Scientist: A histidine, with another right beside it, sits on a helix of our target, DNA ligase from Enterobacteriaceae. The binder is an antibody Fv.

Target: MEPIEQQLTELRTTLRHHEYLYHVMDAPEIPDAEYDRLMRELRELEAQRPDLITPDSPTQRVARRR

Starting binder: VH: QVQLQESGPGLVKPSETLSLTCTVSGGSISSSTSQWGWIRQPPGKGLEWIGSIDFFGITLYNPSLKSRVTISVDTSKNQFSLKMNSMTAADTAVYYCARGKFTPGPGVPDIFSLYFDYWGQGTLVTVSS VL: QSALTQPPSVSGAPGQRVAISCTGSSADVGDGLIVHWYQQLPRTAPKLLIYGNDKRPSGVPDRFSGSQSGTSASLVITGLQPEDEADYFCQSYVLRIGLSVFGTGTKVTVL

Predicted structure:
């Protein structure tokens, strides 16, 4: 696995974990600014390698939180 | 390469509070994709997860221990810590700190799991009067 | 109520194949079991051996392999070597409650 593929996997899974904590476990979420920062980082990596964008990426979904 | 090292007292009296620190080197505790965990092992026994914390301060605790455990991060020292109140002889164990990462299930991205890829060498904590 | 059950011990001669099972409860496997494996050599810390059921970190020999089916996972060691004599633990994460659970542990003895 390429290093960028591992980095994308880690970032996507981290975002999904925080979404799961909020939606399912009713646990505290990270601040909106931090979530947005992670999402921007993910978008930047995907822009560098559009061939690695997955349909299930957090960037390909309707916004989940405000 | 990330390295972790536990530090703290090796002897704790019953009913007192254990305080351990894990120093991270060769990497930053401020990683937004990393979890920082504490796991213990009574002598000759299996492994028990105590809890984990991420850079944002979000904690997960073993429900059986949650009432007496606090995990915290000190980013200025590149450290994270464990406090465990009301220690008893049953808490005698080797305590490990570890770095965790989440990985998705194969073909099912909504299912994911936490694993620990780097471990400290462990520190024995004995609870004795 | 240990969530992950392993056999207490397995053994094999050098060069042989051994397998270690890791079985979760049906309540914890409802959405799919994802298992990680750790090797603990005598008097040392655990070391990650397999993650995500079947992925090997860099530096782990390919004679170690993992698989998962249903409520069980398996670690297989082929070409068993004397240095493989250790304790092996599986571990999973119960997503609904954010709980990391280790298996009961298996001692591998090399004859």
């Amino acid at each position: 696995m390429e290093p960028i593929e591992q980095q994308l996997t880690e970032l996507r899974t981290t975002l999904r974990h925080h979404e799961y904590l909020y939606h399912v476990m009713d646990a505290p979420e990270i601040p909106d600014a931090e979530y947005d920062r992670l999402m921007r980082e993910l978008r930047e990596l995907e822009a560098q390698r559009p061939d690695l964008i997955t349909p299930d990426s957090p960037t390909q979904r309707v916004a989940r939180r405000r | 390469q990330v390295q972790l090292q536990e530090s703290g007292p090796g002897l704790v009296k019953p009913s007192e509070t254990l305080s351990l620190t894990c120093t991270v080197s060769g990497g930053s505790i401020s990683s937004s994709t990393s979890q920082w965990g504490w796991i213990r092992q009574p002598p000759g026994k299996g492994l028990e997860w105590i809890g984990s914390i991420d850079f944002f301060g979000i904690t997960l605790y073993n429900p059986s221990l949650k009432s007496r455990v606090t995990i915290s991060v000190d980013t200025s020292k590149n450290q994270f810590s464990l406090k465990m109140n009301s220690m008893t002889a049953a808490d005698t164990a080797v305590y490990y700190c570890a770095r965790g990462k989440f990985t998705p299930g194969p073909g099912v991205p909504d299912i994911f799991s936490l694993y620990f890829d780097y471990w400290g060498q462990g520190t024995l904590v004995t609870v004795s009067s | 109520q240990s969530a992950l059950t392993q056999p207490p011990s397995v053994s094999g001669a050098p060069g042989q194949r051994v397998a270690i099972s890791c079985t979760g409860s049906s309540a914890d496997v409802g959405d799919g079991l994802i298992v990680h494996w750790y090797q603990q050599l005598p008097r040392t810390a655990p070391k990650l051996l397999i993650y995500g059921n079947d992925k090997r970190p860099s530096g782990v020999p390919d004679r170690f392999s993992g698989s998962q089916s249903g409520t069980s996972a398996s670690l297989v060691i082929t070409g068993l070597q004397p240095e493989d004599e250790a304790d092996y633990f599986c571990q999973s994460y119960v997503l609904r409650i954010g709980l990391s659970v280790f298996g009961t542990g298996t001692k591998v003895t090399v004859l």

Numbering runs sequentially along each chain. Binder residues carry VH or VL, and the others are the target's. What are we judging by?

Colleague: Structures and outcomes alike are computed, with no assay behind them. Each variant is compared with the template, the best design so far. Initially that's the starting binder, which has no reliable pose.

Scientist: Is VH D110L, in CDR-H3, bad news for binding?

Colleague: Yes, predicted binding suffers. Neither the aspartate nor the leucine version docks convincingly, so contacts can't say why.

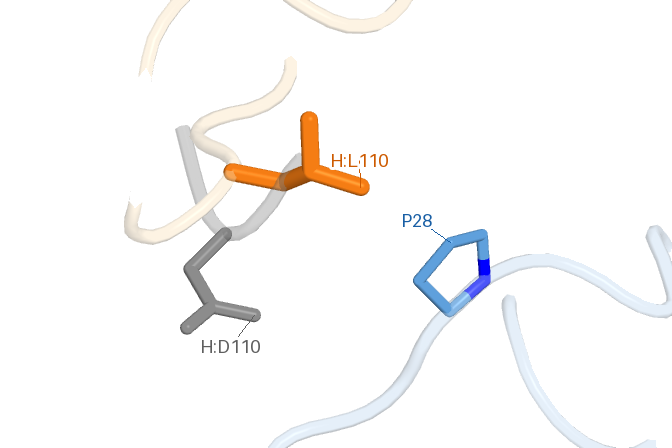
VH D110L near P28, with the old binder laid onto the new pose; the old side chain is gray, the new orange and the target's residues blue. Dashes in these pictures mark polar contacts in a single prediction; some don't hold up in repeat predictions, and the text doesn't count them.

Scientist: Will the target be bound less tightly after VL G98I, in CDR-L3?

Colleague: No, more tightly, the model predicts. A credible pose appears, with isoleucine against Y20, L21 and M25. Glycine has no side chain to offer this greasy patch, which probably explains the gain. This becomes the template.

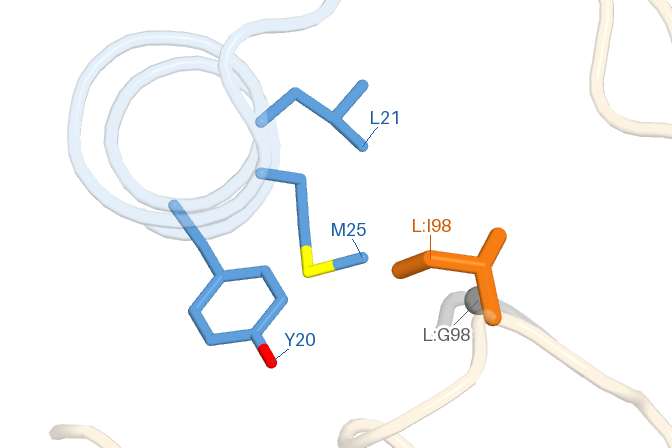
VL G98I with Y20, L21 and M25.

Scientist: Weaker or stronger with VH F102S and VH P109W, both in CDR-H3?

Colleague: Weaker, as modelled. The phenylalanine lay against T13 and H17, the proline against R16 and D56, and now the pose is uncertain. Losing a ring or crowding the loop could each be responsible.

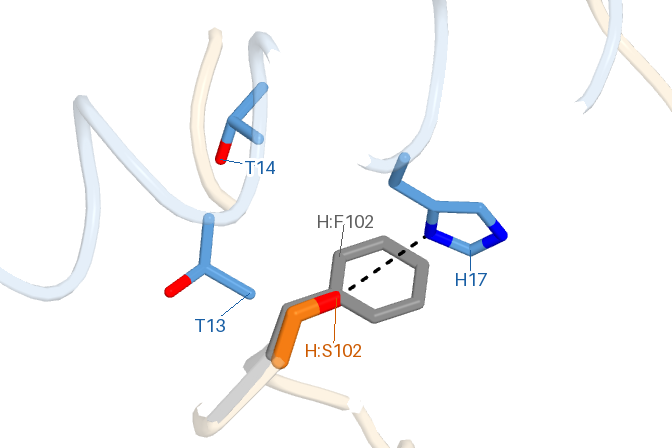
VH F102S with T13, T14 and H17.

Scientist: Do VH P109I and VL Y93M spell trouble?

Colleague: Yes, predicted binding falls, and again no dependable pose remains. Besides replacing that proline, this removes a CDR-L3 tyrosine that rests on H17 and hydrogen-bonds to it, a bond methionine can't readily replace. We can't divide the blame.

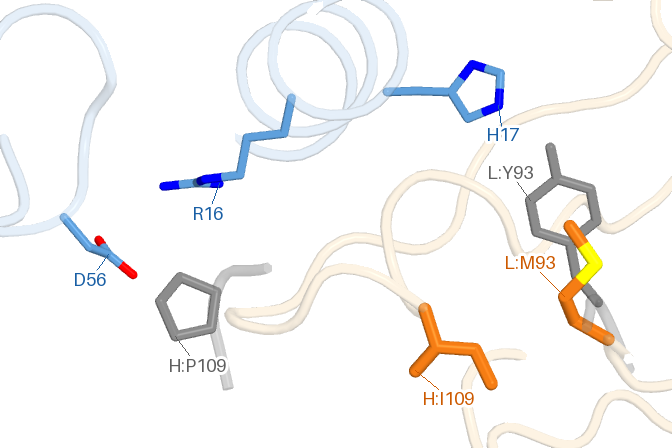
VH P109I and VL Y93M with R16, H17 and D56, the variant laid onto the earlier design's pose.

Scientist: Is the hold looser after VH D54Y in CDR-H2 and VH T103V in CDR-H3?

Colleague: No, it's predicted to tighten. Aspartate's hydrogen bond to H18 gives way to a ring covering T14 and H18, while valine, like threonine, only grazes T13. Several contacts shift elsewhere. The broader packing may help, but neither change is isolated. Both join the template.

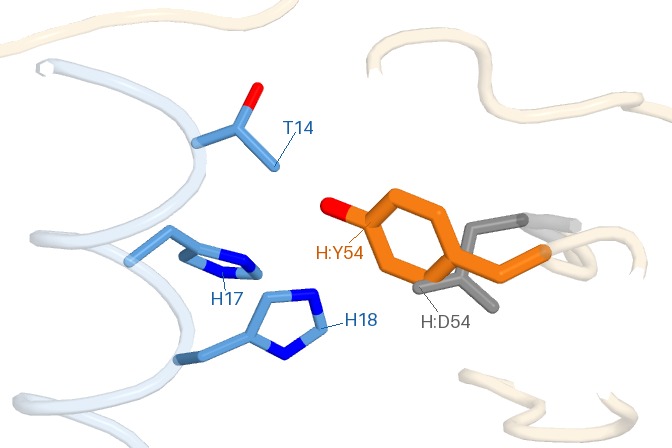
VH D54Y with T14, H17 and H18.

Scientist: Weaker or stronger with VH F102Y?

Colleague: Weaker, by prediction. Tyrosine keeps T13 and H17, reaches T14 and adds a hydrogen bond to H17. But VH F56 slips from H18 and meets P31, so accommodating the hydroxyl may disturb the neighbouring loop.

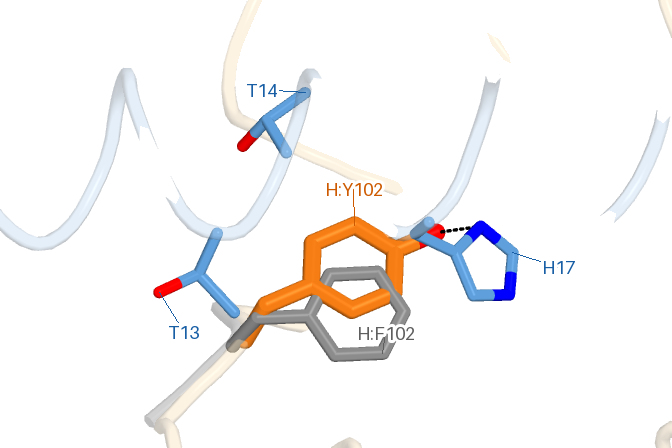
VH F102Y with T13, T14 and H17.

Scientist: Is VH F56Y, in CDR-H2, bad news?

Colleague: No, very good news: computed binding rises sharply. The ring still sits against H18, I30 and E34, takes over L38 from VH S32, and now hydrogen-bonds to H18. The hydroxyl seems to anchor a ring that already fits. We carry it forward.

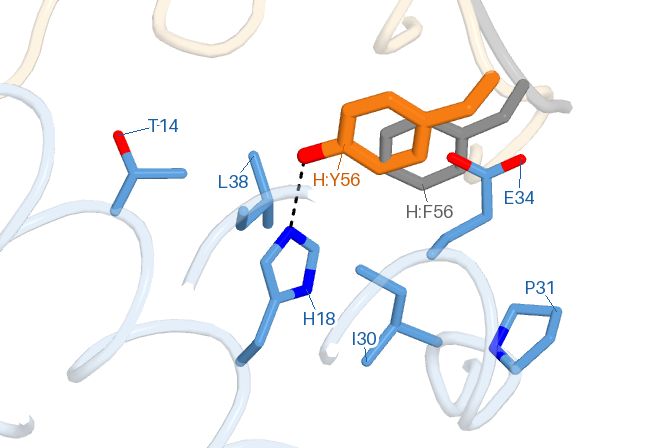
VH F56Y with T14, H18, I30, P31, E34 and L38.

Scientist: Will the target be held less tightly after VL R96P, in CDR-L3?

Colleague: Yes, less tightly in the model. Arginine only brushed Y20. With proline, this position makes a backbone hydrogen bond to Y20, while VL L95 loses its own and VH F112 gains contact there. Proline's rigidity may bend the loop unfavorably.

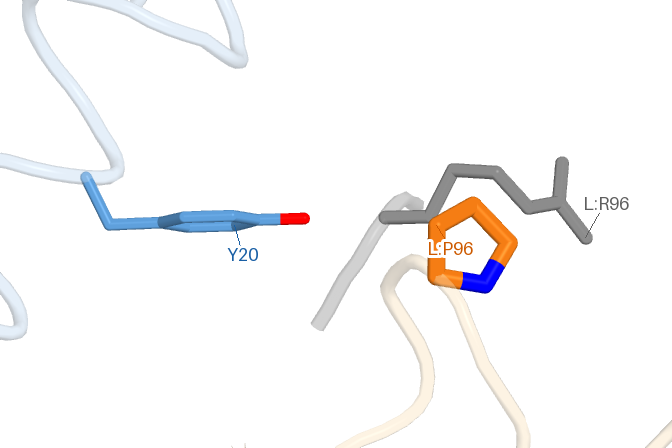
VL R96P with Y20.

Scientist: Weaker or stronger with VH K101W, in CDR-H3?

Colleague: Neither, as predicted. Tryptophan keeps lysine's packing on E10 but drops the salt bridge. Perhaps the charge pair contributes little, or the ring compensates. The template keeps lysine.

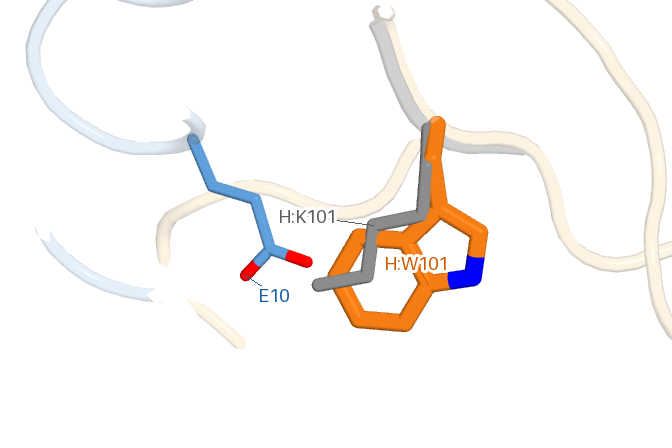
VH K101W with E10.

Scientist: Do VH Y56T and VH T59L, both in CDR-H2, hurt?

Colleague: Yes, predicted binding suffers badly. The new threonine reaches only E34, giving up H18, I30 and L38. Leucine makes no lasting contact where the old threonine skimmed P28. Nearby residues rearrange too, and the pair alone can't tell us which change matters.

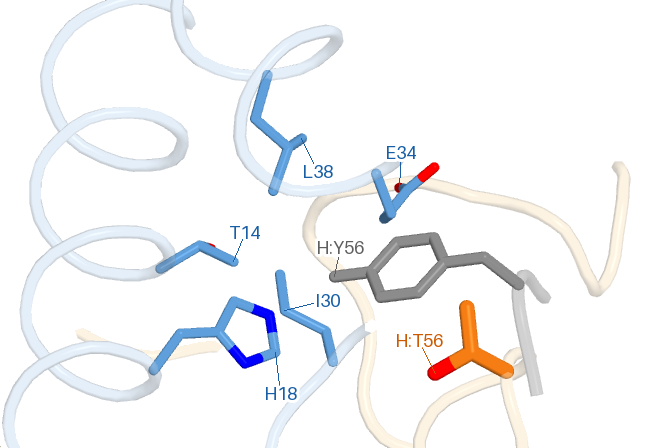
VH Y56T with T14, H18, I30, E34 and L38.

Scientist: Is binding less tight with VH Y56T alone?

Colleague: Yes, far less, the model says, so this change suffices for a large loss. Again only E34 remains, and VH Y54 loses T14. Threonine has a hydroxyl, but is presumably too short to deliver it to H18.

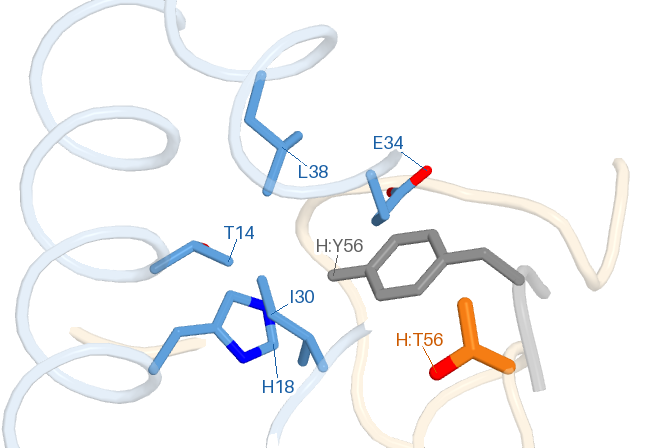
VH Y56T alone, with T14, H18, I30, E34 and L38.

Scientist: Weaker or stronger with VH Y56L?

Colleague: Much weaker, by prediction. Leucine also touches only E34. Hydrophobic bulk apparently can't replace the long, flat ring and its hydrogen bond.

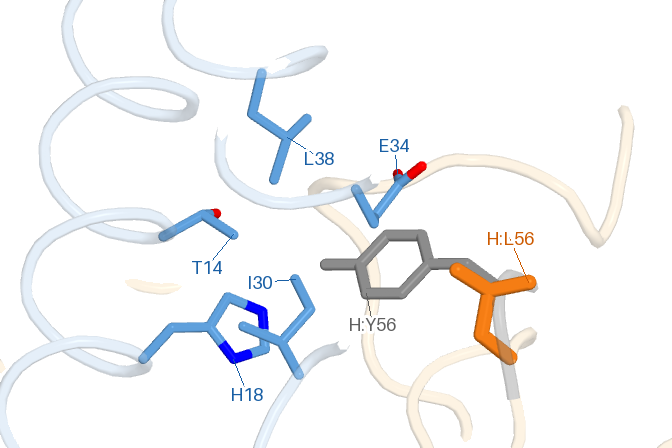
VH Y56L with T14, H18, I30, E34 and L38.

Scientist: Is VH F112M, in CDR-H3, bad news?

Colleague: No, modelled binding improves. Both side chains lie against T13, R16 and H17, so the contacts don't explain it. Flexible methionine may simply settle better against the helix. It enters the template.

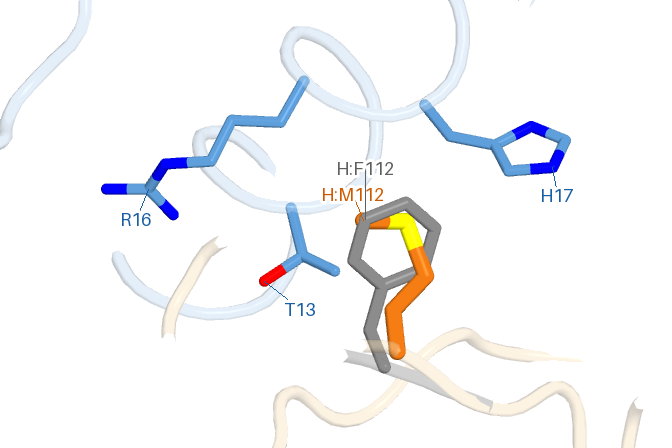
VH F112M with T13, R16 and H17.

Scientist: Does the grip loosen after VH Y54I?

Colleague: Yes, greatly, in the prediction. Tyrosine covered T14 and H18, and with isoleucine the complex has no trustworthy pose. A short, branched side chain probably can't span both.

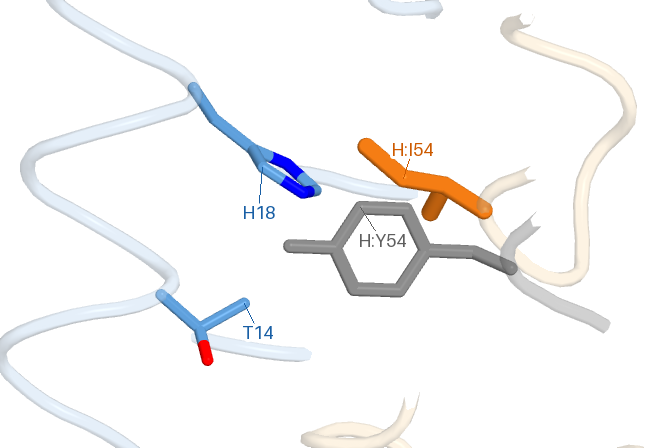
VH Y54I with T14 and H18.

Scientist: Weaker or stronger with VH F55Y, in CDR-H2?

Colleague: Weaker, as computed. Phenylalanine just skims R37, whereas tyrosine leans on E34 and hydrogen-bonds to it. That looks like a gain, so the contacts leave the loss unexplained. Stripping water from the carboxylate might cost more than the bond returns.

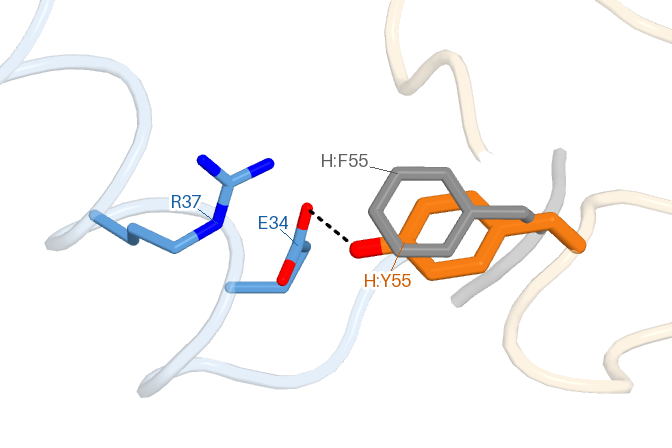
VH F55Y with E34 and R37.

Scientist: Does reverting with VH Y56F hurt?

Colleague: Yes, predicted binding drops. The ring keeps I30 and E34 but loses L38 and all contact with H18. VH I58 also leaves H18, VH Y54 leaves T14, and VH T33 loses its hydrogen bond to E10. The hydroxyl seems to help position its neighbours too.

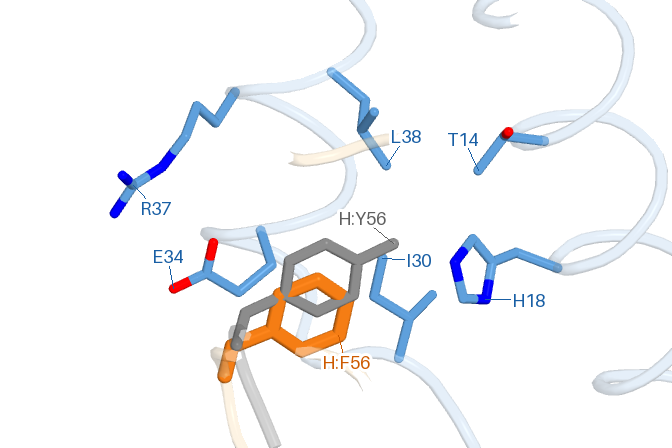
VH Y56F with T14, H18, I30, E34, R37 and L38.

Scientist: Is the target bound less tightly after VH F55P in CDR-H2 and VH P104K in CDR-H3?

Colleague: Yes, far less tightly, as modelled. The new proline has no stable contact. The old one sat against T9 and T13, where lysine now merely grazes T13, R16 and D56. VH P109 loses R16 and D56, and VH S32 its bond to R37. Moving prolines could reshape either loop, so neither change can be singled out.

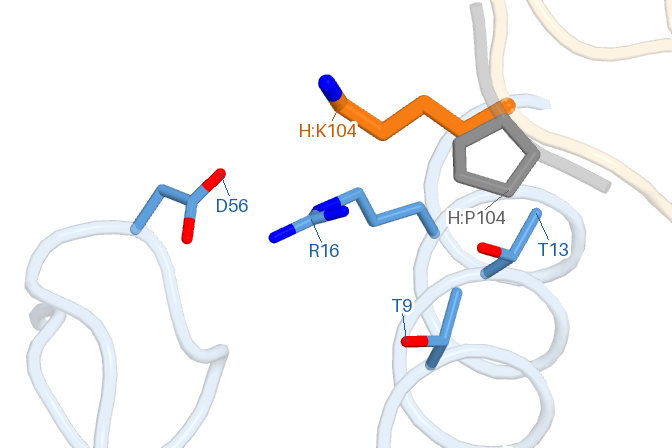
VH P104K with T9, T13, R16 and D56.

Scientist: Weaker or stronger with VH Y54H?

Colleague: Much weaker, the model predicts. Histidine hydrogen-bonds to H18 but gives up T14. VH Y56 loses L38, and VH S32 and VH T33 lose their bonds to R37 and E10. As with isoleucine, the smaller side chain seems unable to supply tyrosine's coverage.

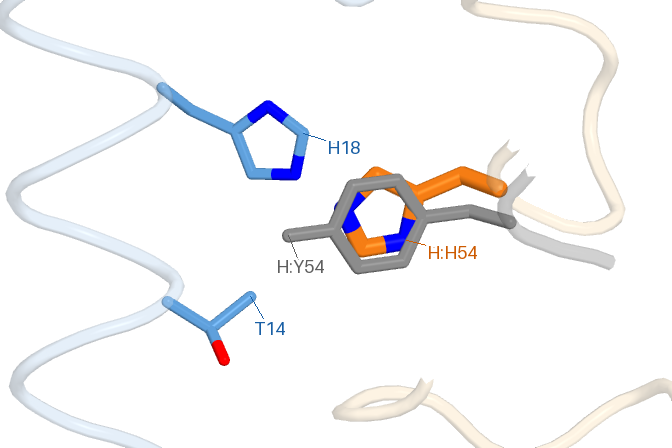
VH Y54H with T14 and H18.

Scientist: Which design comes out best overall?

Colleague: The one carrying VL G98I with VH D54Y, VH T103V, VH F56Y and VH F112M. It has a confident modelled interface and far better predicted binding than the start.

Final binder: VH: QVQLQESGPGLVKPSETLSLTCTVSGGSISSSTSQWGWIRQPPGKGLEWIGSIYFYGITLYNPSLKSRVTISVDTSKNQFSLKMNSMTAADTAVYYCARGKFVPGPGVPDIMSLYFDYWGQGTLVTVSS VL: QSALTQPPSVSGAPGQRVAISCTGSSADVGDGLIVHWYQQLPRTAPKLLIYGNDKRPSGVPDRFSGSQSGTSASLVITGLQPEDEADYFCQSYVLRIILSVFGTGTKVTVL

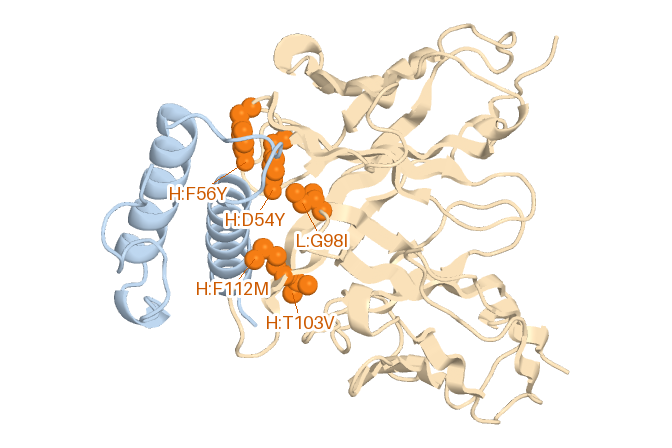
The whole final complex, target pale blue and binder pale orange, with side chains that differ from the start as orange spheres.

Scientist: So what does this target want?

Colleague: The predictions favor two tyrosines around H18: VH Y54 spanning T14 and H18, and VH Y56 bonding to H18 while reaching I30, E34 and L38. They favor methionine at VH 112, against T13, R16 and H17, and a hydrophobic side chain at VL 98, finally against L21 and V24.

Around H17, they support keeping VH F102 and VL Y93. VH P104 and VH P109 also look worth keeping, though these prolines and VL Y93 are only changed in pairs. VH S32 and VH T33 supply polar contacts to R37, E41 and E10, while the salt bridge from VH K101 appears replaceable.

Avoid smaller side chains at VH 54 and VH 56, and proline at VL 96. Don't assume an extra hydrogen bond helps, either: tyrosine adds one at both VH 55 and VH 102, yet predicted binding falls.